# Designing a minibinder against a Sordariomycetes DNA repair protein

The target is a DNA repair protein from Sordariomycetes, or possibly one domain of it.

Target sequence: MTSTTPLEDAIRAKVMAAFNPQTLEIYNDSHLHSHHKAMQGSTSRETHFRLVITSDVFQSKMQPTRHRMVYALLRDEMAREGGIHALQLKTLTPEEEERQMLKKQKAAEAAEAEAQKTEETLPPQSTT

Starting minibinder: QDKEEILKEFTEFIRFMFEEFYENIGVENIERIFESIFIGEYEDEYIKEYARRVFKKLKKEFL

All structures and binding outcomes here are computed predictions, not measurements.

## Along the binder's first two helices

Is the E5D, E9F, N24M variant predicted to bind more weakly or more strongly than the template, meaning the best design so far?

Result: Much more weakly, as modelled. In the template's first helix, E5 and E9 lie against target M62, while E9 also touches P64 and hydrogen-bonds to T65. N24 hydrogen-bonds to the target's A79 backbone. Phenylalanine cannot make E9's bond, but the variant has no reliable pose and the blame cannot be divided.

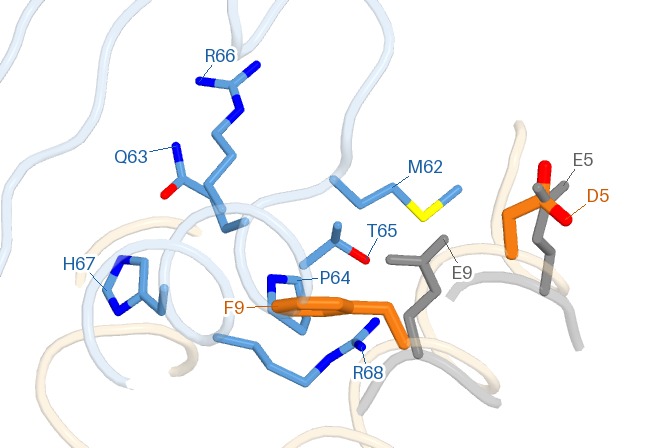
E9F and E5D overlaid on the template's pose near target M62, P64 and T65, with old side chains gray, new ones orange and target residues blue. Each close-up shows one of several predicted models, with close polar atoms joined by dashes; the discussion ignores those that don't recur across predictions.

Were the binder to carry R32F, I37S and Y42I, how would it fare?

Result: Likely on par, so the template stays. F32 rests on target H33 and A86, where arginine made little contact. S37 trades target H67 for Q88 and a hydrogen bond to the L89 backbone, while binder F38 moves onto P64 and H67. Position 42 loses target Q63. Gains and losses may cancel.

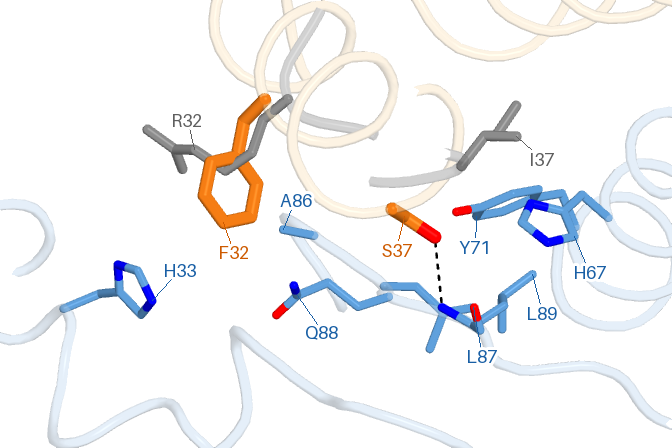
I37S and R32F near target H33, H67, Q88 and L89, with the old binder overlaid on the new pose.

What is the call on E9F, F21Y and R32Y: keep, cut or indifferent?

Result: Cut; predicted binding worsens sharply. F21 normally nestles against target Y71, R75 and M78, and R32 hardly reaches the target. No dependable pose emerges. E9F is shared with the first variant, making it a suspect, though it is never tested alone.

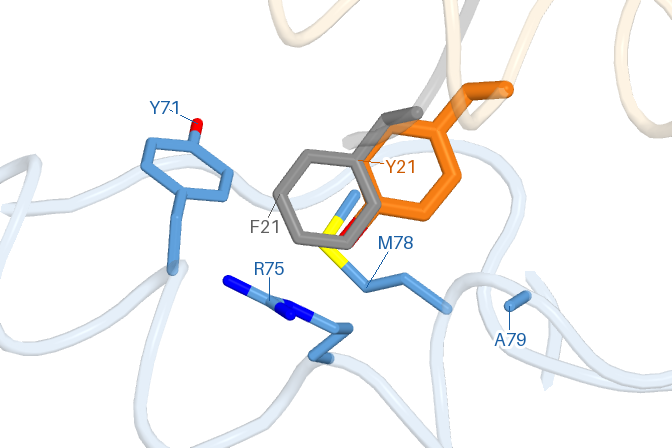
F21Y beside target Y71, R75 and M78.

Would N24F with I37V be expected to bind more weakly or more strongly?

Result: Far more weakly, in the prediction. Phenylalanine removes the amide that bonds to target A79, and valine shortens the side chain resting on target H67. Without a trustworthy pose, either could be responsible.

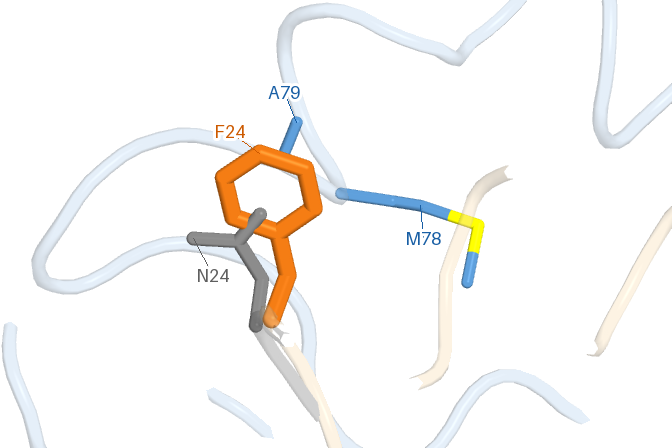
N24F overlaid on the template's pose near target M78 and A79.

## Around target Y71 and Q88

How would a binder with F16Y and S36T fare?

Result: Likely much worse. F16 lies across target R68, Y71 and A72, and S36 touches Q88. An added hydroxyl may crowd the first site, or branched threonine may strain the second helix, but the pose is too uncertain to tell.

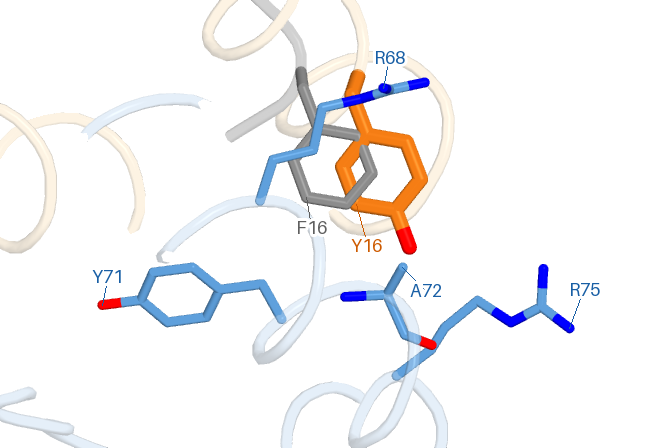
F16Y beside target R68, Y71 and A72.

Keep, cut or indifferent on F21E with Y42F?

Result: Cut; expected binding worsens, and no clear pose forms. Glutamate puts a charge where a ring covered target Y71, R75 and M78, plausibly a poor trade even beside an arginine. Loop residue 42, which touched target Q63, also loses its hydroxyl.

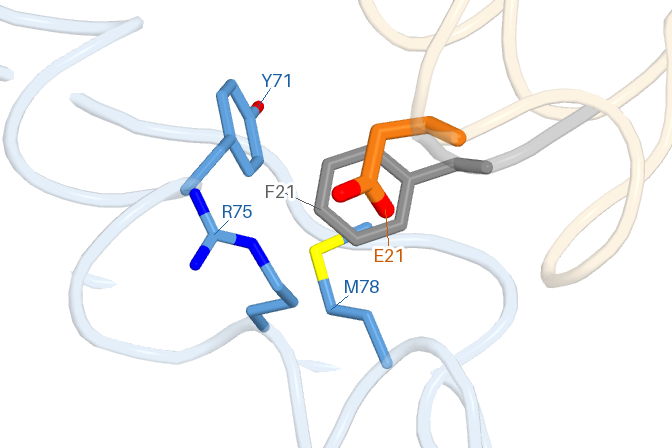
F21E overlaid on the template's pose near target Y71, R75 and M78.

Would F16H, I33H and E43K together weaken predicted binding or strengthen it?

Result: Weaken it, most likely. Binder F16 and I33 both press on target Y71, whereas E43 has no lasting contact. Two polar histidines probably suit that aromatic patch less well, although no reliable pose confirms this.

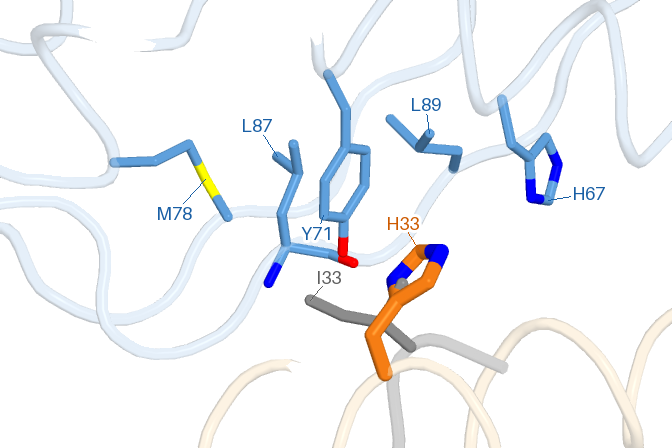
I33H near target H67, Y71 and L87.

Were the binder to carry only I37S, how would it do?

Result: Likely worse. Serine gives up isoleucine's nonpolar contact with target H67, and the model finds no convincing arrangement. The same replacement was tolerated alongside R32F and Y42I, so its effect seems to depend on its neighbors.

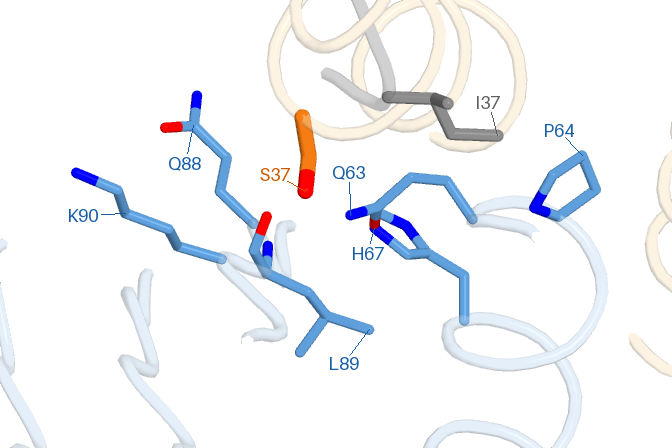
I37S overlaid on the template's pose near target H67, Q88 and L89.

What is the call on I25W with S36L?

Result: Cut; predicted binding falls. I25 touches target M78 and S36 touches Q88. Both replacements add bulk that may not fit, but the uncertain pose leaves this unresolved.

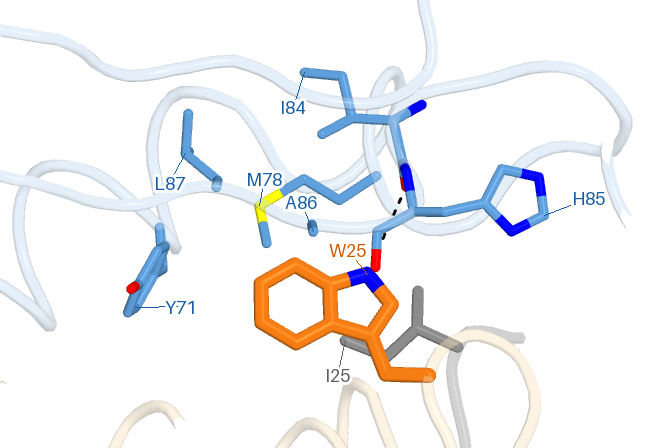
I25W near target Y71, M78 and I84.

## Target P64, the strands and A79

Is F10Y predicted to bind more weakly or more strongly?

Result: More strongly, as computed, and it becomes the template. Both rings rest on target P64, a natural pairing since proline stacks well against aromatics. The hydroxyl makes no evident new bond, so the contacts do not explain the gain.

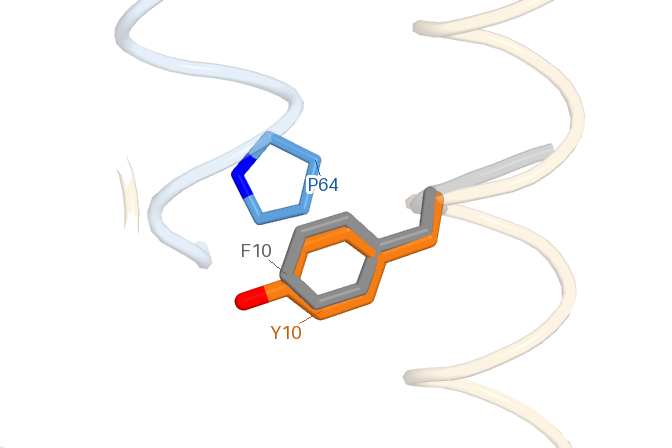
F10Y beside target P64.

How would the binder fare with R32F and E41Q added?

Result: Likely better, and both are carried forward. R32 had no stable contact, but F32 lies on target H33 and A86. Q41 reaches target Q63, where glutamate only grazed K103. Binder N29 and I33 also pick up target H85 and A86, respectively. Broader coverage by the second helix probably helps, though neither replacement is isolated.

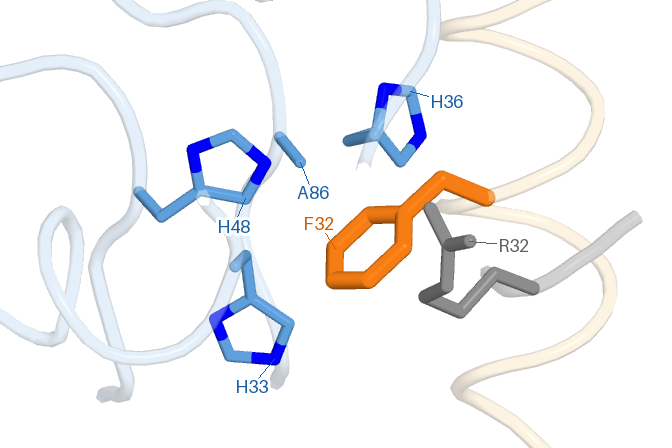
R32F near target H33, H48 and A86.

Keep, cut or indifferent on N24I?

Result: Indifferent; predicted binding is flat, and N24 stays. In this template, asparagine simply touches target A79 without its earlier hydrogen bond, and isoleucine does likewise. A new hydrogen bond from binder Q41 to target Q63 brings no clear benefit.

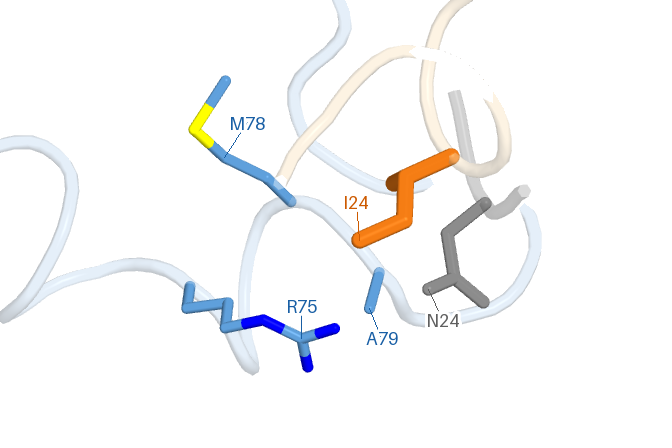
N24I near target R75, M78 and A79.

Would a variant with S36K, I37S and Y42I be expected to bind more weakly or more strongly?

Result: Much more strongly, by prediction, and all three enter the template. S37 leaves target H67 for Q88, and both S37 and binder Q41 hydrogen-bond to the target's L89 backbone. Binder F38 takes over H67 and also covers P64. K36 keeps only a slight touch on target Q88, and I42 just brushes Q63. Binder E5, I6 and Q41 lose contacts with target M62, P64 and Q63, respectively.

A small serine may let the helix settle against the strand while F38 supplies the nonpolar cover. Since I37S alone hurt the starting design, the credit belongs to the combination in this template.

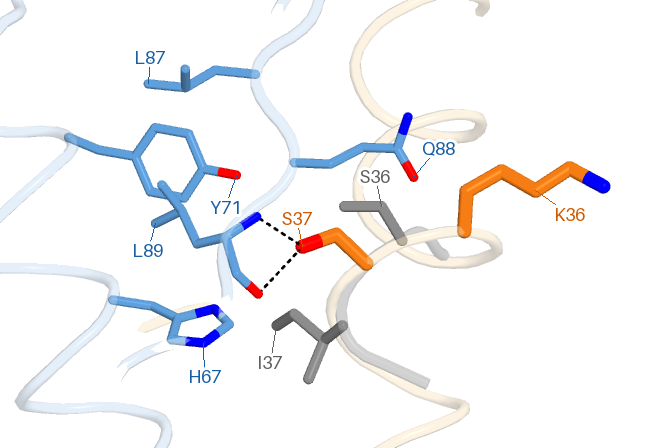
I37S and S36K near target H67, Q88 and L89.

## Target R75 and the binder's outer surface

Were the binder to carry Q1M, E20Q and N24I, how would it fare?

Result: Likely on par, leaving the template unchanged. M1 gains a contact with target M62, and I24 spreads from A79 onto R75 and M78. The E20 salt bridge to target R75 becomes a neutral hydrogen bond. Extra contacts at these edges bring no net gain.

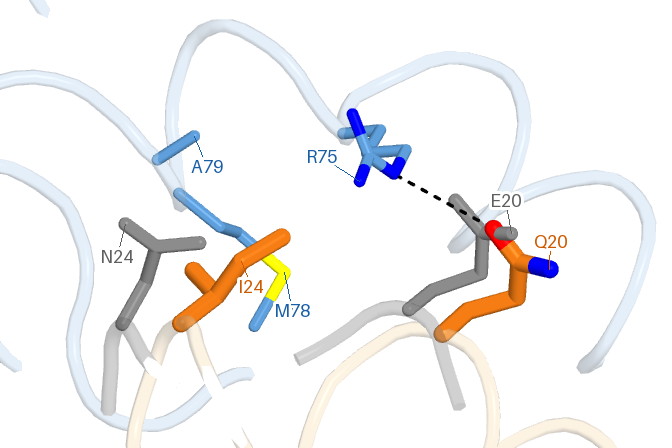
N24I and E20Q near target R75, M78 and A79.

What is the call on K8Q with E28P?

Result: Cut; modelled binding worsens greatly. Neither position holds the target before or after. Yet binder M17, F21 and N24 lose target Y71, R75 and A79, respectively, while I25 shifts onto R75 and A79. Proline early in the second helix may reshape the backbone, though K8Q cannot be excluded.

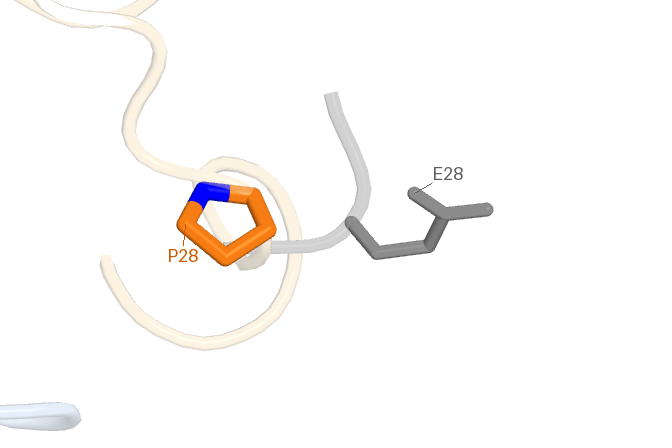
E28P, with the old binder overlaid on the new pose and no target residue close enough to draw.

Would K3R, E20Q and E49D weaken predicted binding or strengthen it?

Result: Probably neither, so the template stays. Positions 3 and 49 remain off the interface. Q20 again hydrogen-bonds to target R75 in place of a salt bridge, and binder E12 loses its bridge to target R68. Neither charge pair appears essential.

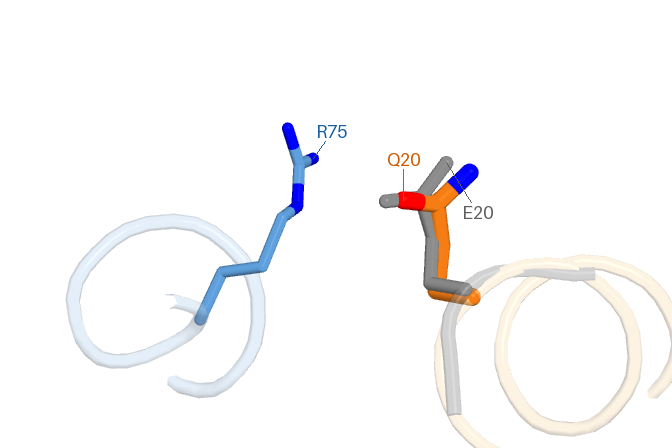
E20Q beside target R75.

## What this target wants from a binder

The best design carries F10Y, R32F, S36K, I37S, E41Q and Y42I. It has a confidently modelled interface and is predicted to bind far better than the start.

Final sequence: QDKEEILKEYTEFIRFMFEEFYENIGVENIEFIFEKSFIGQIEDEYIKEYARRVFKKLKKEFL

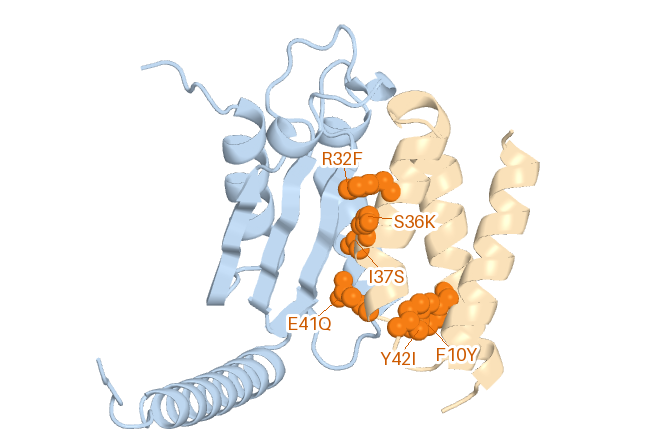
The final complex, with the target pale blue, the binder pale orange and side chains that differ from the start as orange spheres.

The predictions favor nonpolar cover around target Y71, supplied by binder F13, F16, M17, F21 and I33. Near target P64, they prefer tyrosine to phenylalanine at binder position 10, and every favored design retains E9, which hydrogen-bonds to target T65.

On the second helix, they favor a combination: an aromatic F32 against target H33, H48, A86 and Q88, small polar S37 and neutral Q41 bonding to the L89 backbone, and F38 covering P64 and H67. The edges look more forgiving, accepting glutamate or glutamine at binder position 20 and asparagine or isoleucine at 24.

The predictions argue against I37S by itself in the starting design. They also suggest avoiding more polar side chains at binder positions 16, 21 and 33, phenylalanine at 9, tryptophan at 25 and proline at 28, although each was tried only alongside other replacements.